# Side-chain changes in a minibinder against a Rieske domain protein

The target was a Rieske 2Fe-2S domain-containing protein from the Bacteroidota/Chlorobiota group, possibly a single domain of it.

Target sequence: MSSIPVCSEQDVRSGRGTRVRVNGEDLVLFRVDEHICAVANNCPHQHFAKLHDGLYENGIVTCPMHGWSFDVRTGAPVNAGGRLRTFPAEVRNGTVYVDPGTASSDDGR

The starting design was a helical minibinder of 69 residues.

Starting sequence: GLSKKEKRKLILKYFKKYEKMFKKLYGEYFDEVKKMLKNYEYSDKELESWLKFVERYVEKKKKEGELND

In silico complex, binder last:
Amino acid sequence: MSSIPVCSEQDVRSGRGTRVRVNGEDLVLFRVDEHICAVANNCPHQHFAKLHDGLYENGIVTCPMHGWSFDVRTGAPVNAGGRLRTFPAEVRNGTVYVDPGTASSDDGR
Amino acid sequence: GLSKKEKRKLILKYFKKYEKMFKKLYGEYFDEVKKMLKNYEYSDKELESWLKFVERYVEKKKKEGELND
Repeated sequence: MSSIPVCSEQDVRSGRGTRVRVNGEDLVLFRVDEHICAVANNCPHQHFAKLHDGLYENGIVTCPMHGWSFDVRTGAPVNAGGRLRTFPAEVRNGTVYVDPGTASSDDGR
Repeated sequence: GLSKKEKRKLILKYFKKYEKMFKKLYGEYFDEVKKMLKNYEYSDKELESWLKFVERYVEKKKKEGELND
């Protein structure tokens, strides 16, 4: 439940995803206006780790594997099914922090 | 509009015409992606979105390279 520093805010490019590893999680950061959103790199449809290579516009990432699109702010699907996992993220003093959740399941292992 | 079968064939045609580029994009998934496109029953909207992605990606790379796709 604690946020971890991930990178400088300046490392997050506009108009594309920035792939990062956080506590073993493969994530992608997207800049949306003055906010940074963090999502799983693994597409929920068939679990390809390719969202960092997707086309990104106006808060919507399109996965190159099957053209599935998701809202990076909420994880909601745009044109298909599934839900993209999102992670709390914030910027403090120019540094991006992400809460990857627990590294294990919710049963506390 | 195109039928689902026509969209699928067109996506595969793009993959063949620009094979080196799509192989680089999909990496080790390229063969699996082609297999899924042929065998999995995608909806019309999914195929339309995929075809649109493929078309946009080709156009982007032509503008960047012009040199040779």

The site on the target comprised loop residues His45, Gln46, Phe48, Ala49, Lys50, Asp53, Pro64, Met65, His66 and Asn79, and strand residues Leu55, Glu57, Thr62, Cys63, Gly67 and Trp68. All structures and shifts in binding were computed, and none was checked by experiment. Each variant was made from and compared with the best design so far, termed the template. Changes always refer to the binder.

Variant 1. Y29F removed the hydroxyl from Tyr29 in helix 3, which lay against target Phe48 and Lys50. Predicted binding was essentially unchanged, and the template was kept. Phe29 still met Phe48 but not Lys50, suggesting that the hydroxyl and the Lys50 contact contributed little here.

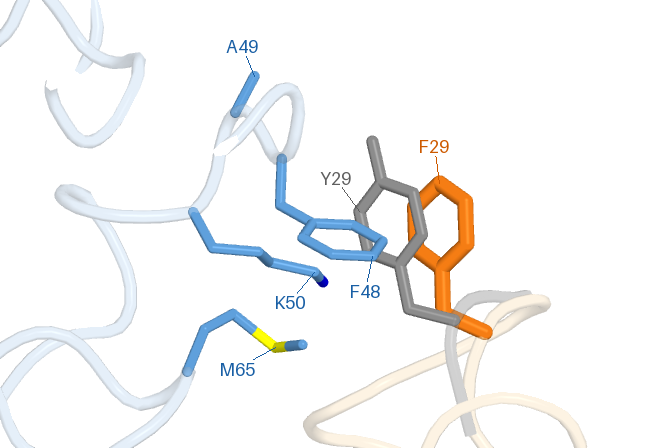
Y29F beside target Phe48, Ala49, Lys50 and Met65, with the old side chain gray, the new one orange and target residues blue. Here and below, any dashes link polar atoms that lie close in one sampled model; the text goes by what most predictions agree on, which may be fewer bonds.

Variant 2. F53H altered helix 4, where Phe53 rested on target Leu55, Thr62 and Pro64. The calculation disfavored the change, and it was dropped. No reliable binding pose emerged. The smaller, more polar histidine ring was probably a poor match for this largely nonpolar patch.

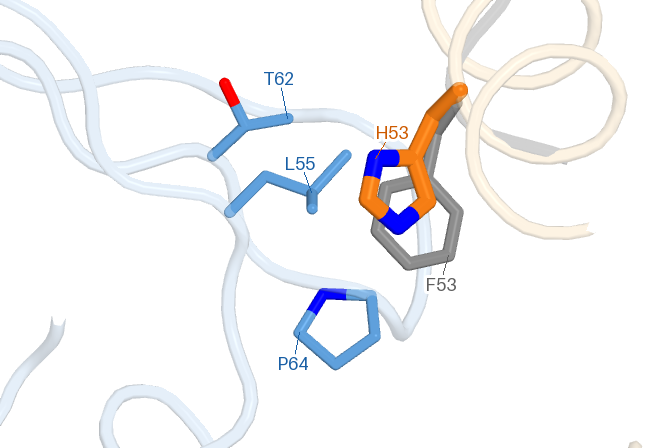
F53H laid onto the template's pose, with target Leu55, Thr62 and Pro64.

Variant 3. S49T added a methyl group to Ser49 in helix 4, which touched target Gly67 and hydrogen-bonded to Asn79. Predicted binding was improved, and this variant became the template. Thr49 lay against Gly67 and Asn79 and hydrogen-bonded to the target's His66 backbone. Binder Trp50 also gained a backbone bond with His66, and binder Lys45 bonded to the Asn79 backbone. Threonine may have seated the helix more snugly while keeping a hydroxyl available.

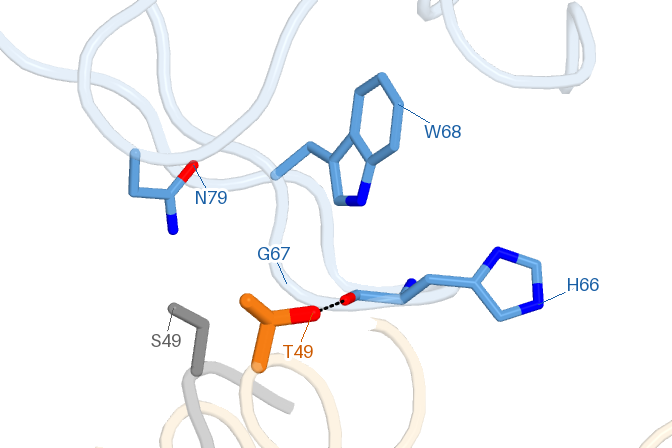
S49T with target His66, Gly67, Trp68 and Asn79.

Variant 4. V33I lengthened Val33 in helix 3, which only grazed target Met65. The change was favored by the calculation and carried forward. Ile33 reached target Phe48, Met65 and His66, binder Glu32 settled against Phe48, and binder Tyr26 bonded to the Met65 backbone. The hydrogen bonds gained in variant 3 disappeared, so better filling of a hydrophobic gap apparently outweighed them.

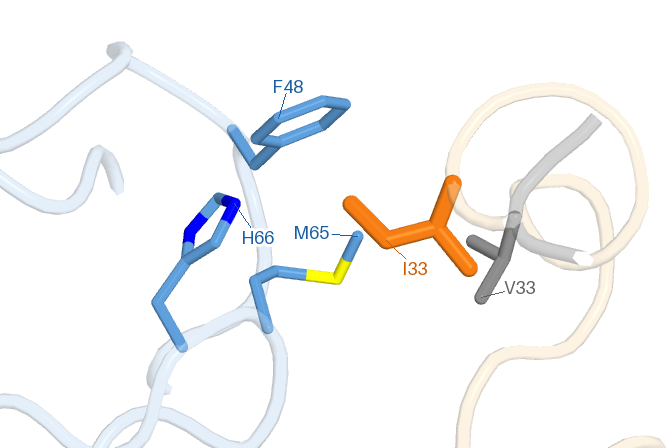
V33I with target Phe48, Met65 and His66.

Variant 5. M36R put arginine in place of Met36, a helix 3 residue lying on target Phe48. Predicted binding stayed about level, and Met36 was retained. Arg36 kept the Phe48 contact and hydrogen-bonded to target Gln46. Helix 4 gained contacts with target His45, His66 and Asn79, but binder Tyr26 lost its bond to the Met65 backbone, and these effects may have cancelled.

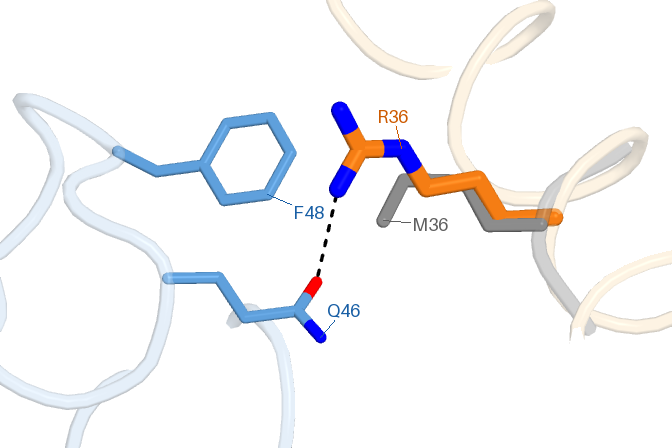
M36R with target Gln46 and Phe48.

Variant 6. I33K introduced a charge where Ile33 sat among target Phe48, Met65 and His66. Predicted binding was greatly reduced, and the variant was discarded. Lys33 hydrogen-bonded to His66 and the Met65 backbone, but neither it nor binder Glu32 met Phe48. The new bonds probably could not repay the lost packing and the cost of partly burying a charge.

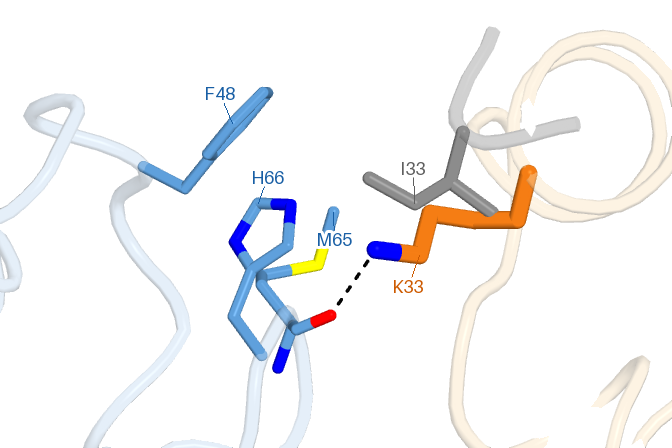
I33K with target Phe48, Met65 and His66.

Variant 7. E19P in helix 2 was combined with L67I in the binder's C-terminal loop. Neither original residue had lasting contact with the target. The calculation favored the pair, and both entered the template. The new residues also made no stable contact, although binder Tyr29 gained a hydrogen bond to the target's Ala49 backbone and binder Trp50 regained its backbone bond with His66. An indirect effect on the binder's shape was plausible, but could not be assigned to either change.

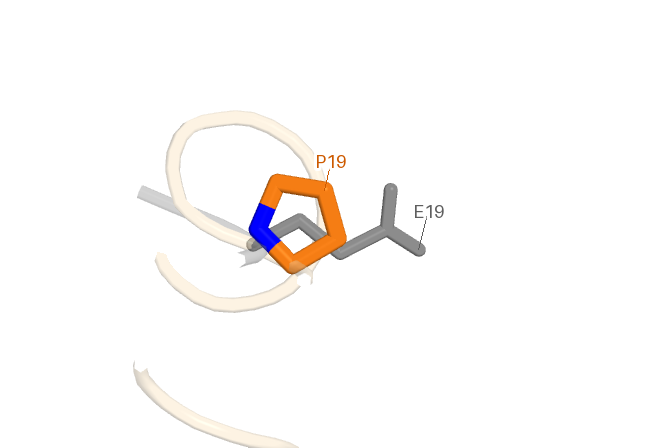
E19P, with no target residue near enough to be drawn.

Variant 8. M36V placed a short, branched side chain where Met36 reached target Phe48. It was strongly disfavored by the calculation and was not kept. Val36 made no lasting target contact, binder Glu32 and Ile33 also left Phe48, and binder Tyr29 lost its bond to Ala49. Position 36 seemed to need the length of methionine or arginine to hold helix 3 against this loop.

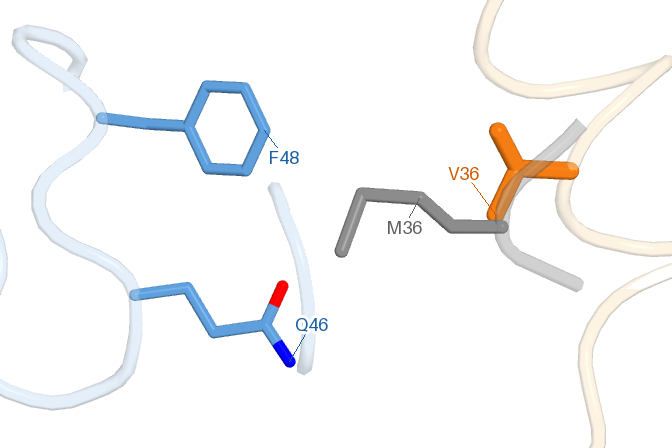
M36V with target Gln46 and Phe48.

Variant 9. K45R exchanged the basic side chain of Lys45 in helix 4, which only brushed target Asn79. Predicted binding was much the same, so the template stood. Arg45 made only marginal contact with target Asn79 and Ala80, consistent with a peripheral position that accepted either residue.

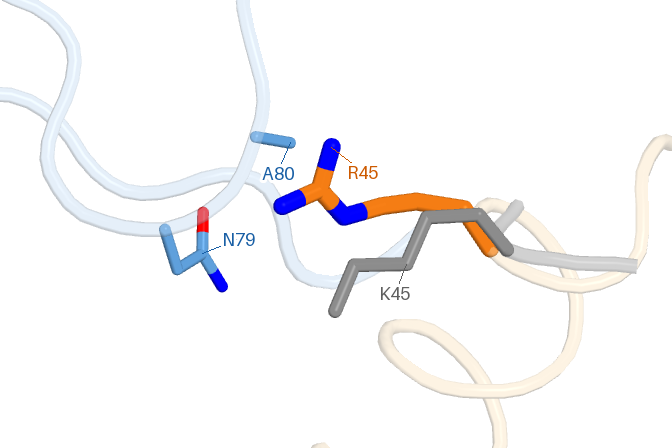
K45R with target Asn79 and Ala80.

Variant 10. G27I added a side chain at Gly27, in the loop between helices 2 and 3, which made faint contact with target Lys50. A large reduction in predicted binding followed, and glycine was retained. Ile27 found no stable partner, while binder Tyr29 lost its contacts with Ala49 and Met65, and Ile33 its contact with Phe48. The turn may have required a backbone conformation that glycine adopts easily and isoleucine does not.

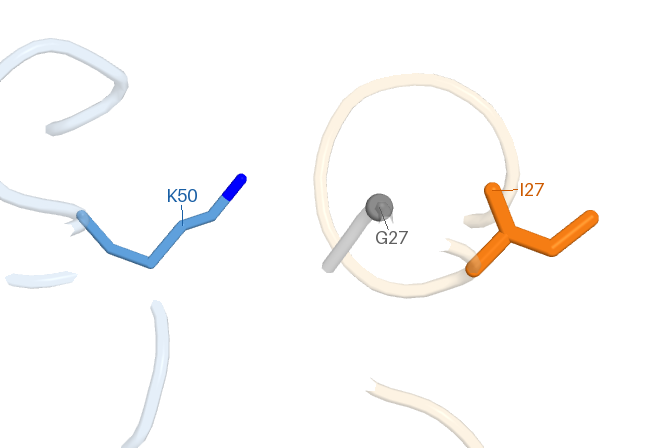
G27I with target Lys50.

Variant 11. E32L made a nonpolar residue of Glu32, which lay against target Phe48 from helix 3. The calculation showed no clear preference, and the change was not adopted. Leu32 met the same ring, while binder Tyr29 lost its bond to Ala49. The aliphatic part of glutamate may already have supplied the useful packing.

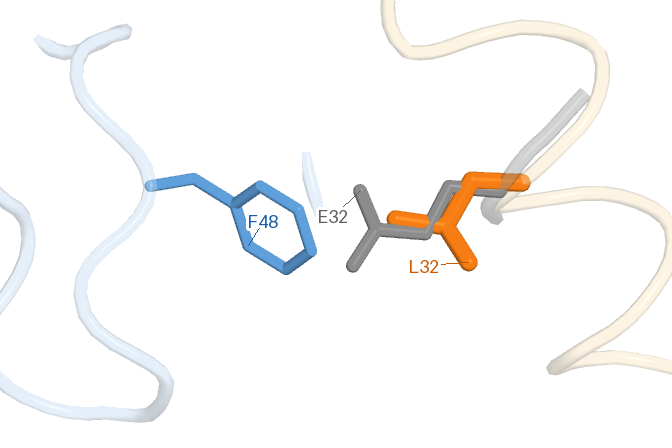
E32L with target Phe48.

Variant 12. L25Y enlarged Leu25 in helix 2, which rested on target Pro64 and made a backbone hydrogen bond to Lys50. Predicted binding was sharply reduced, and Leu25 stayed. The complex could not be modelled with confidence. The rigid ring may have been too bulky for the space beside Pro64.

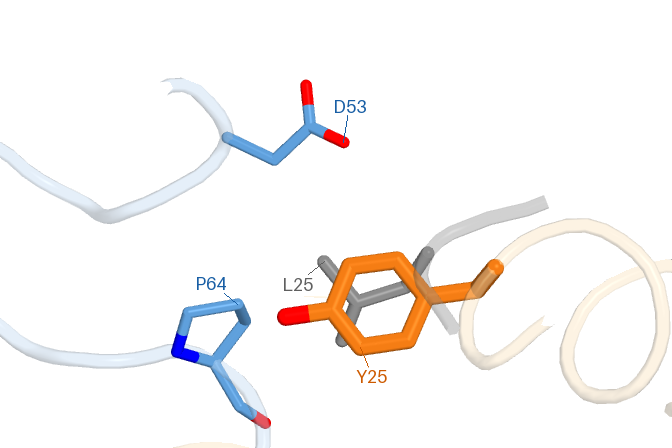
L25Y with target Asp53 and Pro64.

Variant 13. I33W placed the largest side chain at Ile33, against target Phe48, Met65 and His66. The calculation strongly disfavored it, leaving the template as it was. Trp33 touched the same residues and bonded to the Met65 backbone, but binder Tyr29 lost target Ala49 and Lys50, and binder Glu32 lost Phe48. The indole probably overfilled the gap and displaced its helix 3 neighbors.

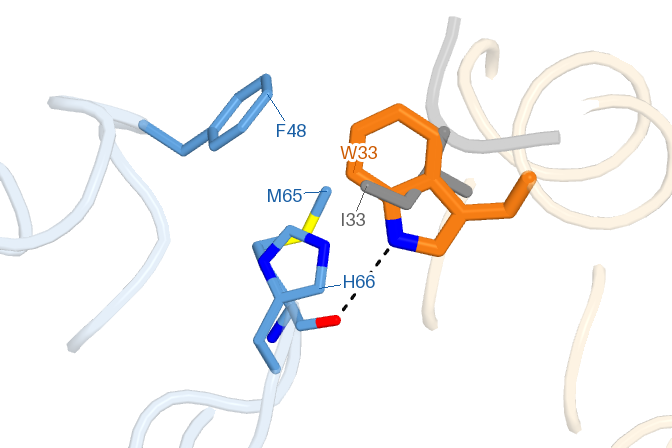
I33W with target Phe48, Met65 and His66.

Variant 14. W50F and R56K were made together in helix 4. Trp50 lay on target His66, shared a backbone bond with it and hydrogen-bonded to the Met65 backbone; Arg56 grazed target Leu55 and Thr62. Predicted binding was much reduced, and neither change was kept. Phe50 preserved the His66 contacts but had no ring NH to offer Met65. Lys56 met Leu55 and formed a salt bridge with target Glu57, while binder Glu32 and Ile33 left Phe48. Loss of the indole was a plausible cause, though the changes were not tested separately.

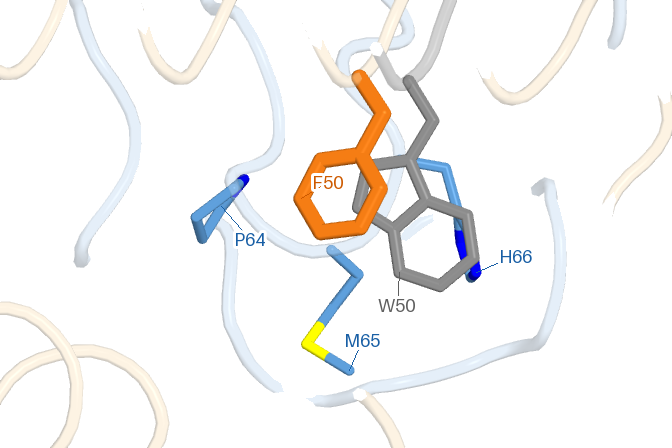
W50F with target Pro64, Met65 and His66.

Variant 15. Y42L replaced Tyr42, in the loop before helix 4, which both touched and hydrogen-bonded to target Gln46 and His66. The variant was heavily disfavored by the calculation and set aside. Leu42 kept only nonpolar contact with His66, and binder Ile33 lost Phe48 and His66. Tyrosine's reach and hydroxyl probably anchored this loop and helped position helix 3.

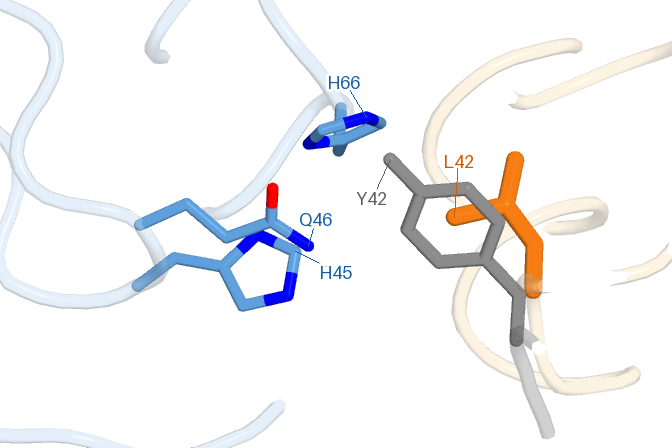
Y42L with target His45, Gln46 and His66.

Variant 16. I33V and Y57S shortened Ile33, which contacted target Phe48, Met65 and His66, and Tyr57 in helix 4, which lay on target Leu55. Predicted binding was greatly reduced, and the template was retained. Val33 scarcely reached Met65, and Ser57 had no lasting contact. Variant 4 suggested that the return to valine accounted for some of the loss, but the share due to Y57S was unresolved.

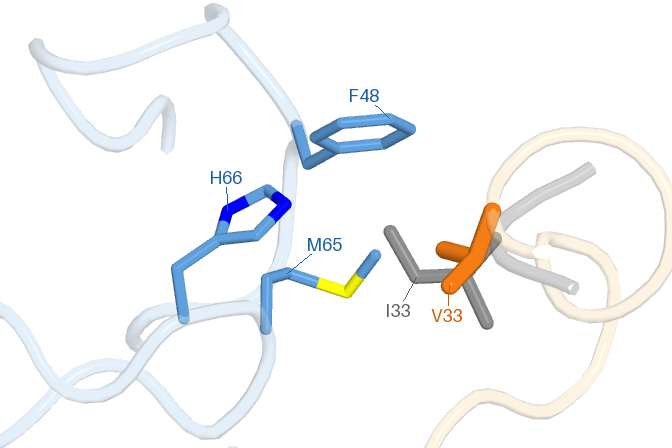
I33V with target Phe48, Met65 and His66.

Variant 17. L25F and Y26F altered adjacent helix 2 residues. Leu25 contacted target Pro64 and Lys50, while Tyr26 lay on Met65 and hydrogen-bonded to the Pro64 backbone. The calculation strongly disfavored the pair, which was discarded. No dependable pose was obtained. A ring at position 25 may have crowded the site, as proposed for variant 12, and removing the Tyr26 hydroxyl may also have contributed.

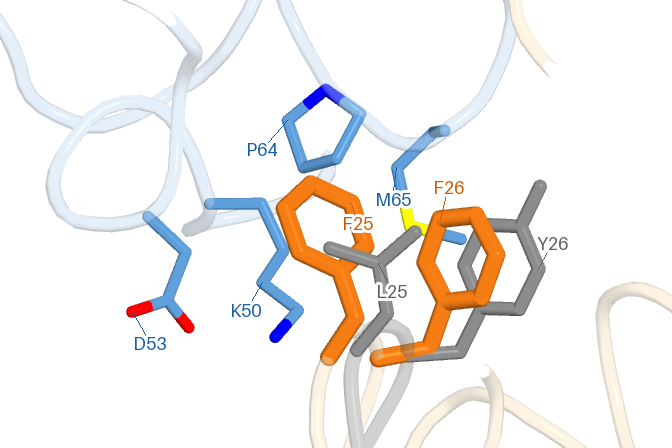
L25F and Y26F laid onto the template's pose, with target Lys50, Asp53, Pro64 and Met65.

Variant 18. F53R put a charged side chain at Phe53, which now covered target Leu55, Thr62, Pro64 and Gly67. Predicted binding was severely reduced, and Phe53 remained. As with histidine, the binder could not be placed reliably, supporting the inference that this patch needed a nonpolar partner.

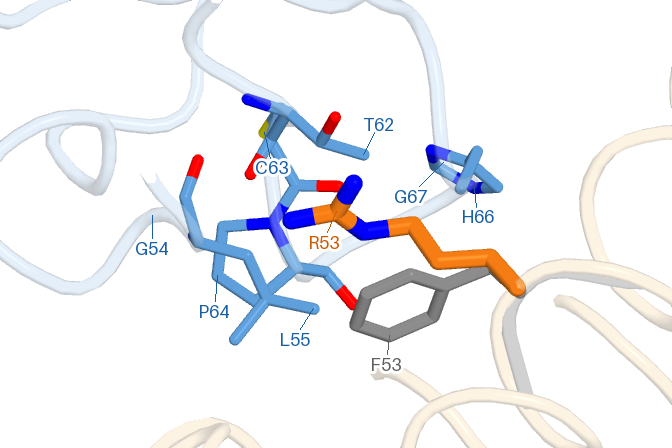
F53R laid onto the template's pose, with target residues including Leu55, Thr62, Pro64 and Gly67.

Variant 19. M36R was repeated on the template that now carried E19P and L67I, where Met36 still lay on target Phe48. Predicted binding was improved, and the change was adopted. Arg36 again combined packing on Phe48 with a hydrogen bond to target Gln46, and binder Lys45, Glu46 and Thr49 engaged target Asn79, His45 and His66, respectively. These gains matched those of variant 5, but no contact was lost this time, which may explain the different outcome.

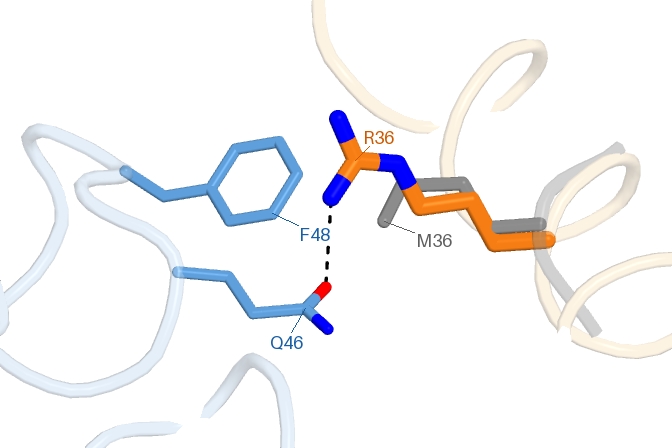
M36R with target Gln46 and Phe48.

Variant 19 was the best design overall. It carried E19P, V33I, M36R, S49T and L67I, had a confidently modelled interface, and was strongly favored over the starting design by the calculation.

Final sequence: GLSKKEKRKLILKYFKKYPKMFKKLYGEYFDEIKKRLKNYEYSDKELETWLKFVERYVEKKKKEGEIND

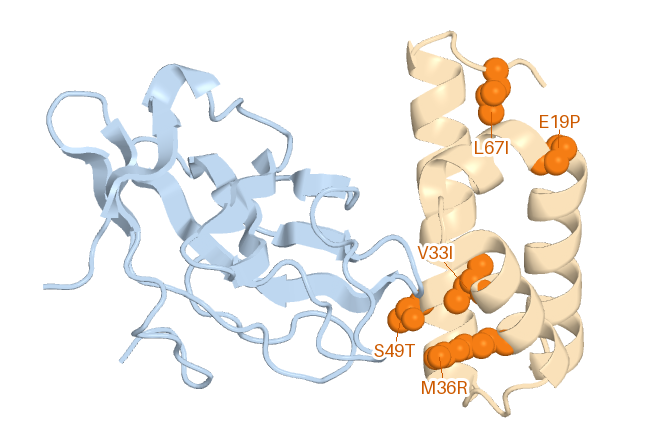
The final complex, with the target pale blue, the binder pale orange and side chains that differ from the start as orange spheres.

Overall, the predictions favored a binder that fitted closely around target Phe48 and the Pro64–His66 loop. Binder position 33 called for a medium-sized hydrophobic residue, with isoleucine preferred to valine, lysine and tryptophan. Position 36 needed enough length to reach Phe48, and arginine, which also bonded to Gln46, was best in the final background. Phenylalanine suited position 53, over target Leu55 and Pro64, and leucine suited position 25. Hydroxyl-bearing Tyr42 and Thr49 were favored beside target His66, as was glycine in the turn at position 27. Tyr26, Trp50, Arg56 and Tyr57 also lined the interface, but were changed only in pairs, so their individual importance remained uncertain. Positions 29, 32 and 45 tolerated the single substitution tried at each.

The predictions argued against polar or charged residues at positions 33 and 53, large rings at 25 and 33, a short side chain at 36, loss of the tyrosine at 42 and a branched residue at 27. Added hydrogen bonds or salt bridges did not rescue variants in which helix 3 lost its packing against target Phe48.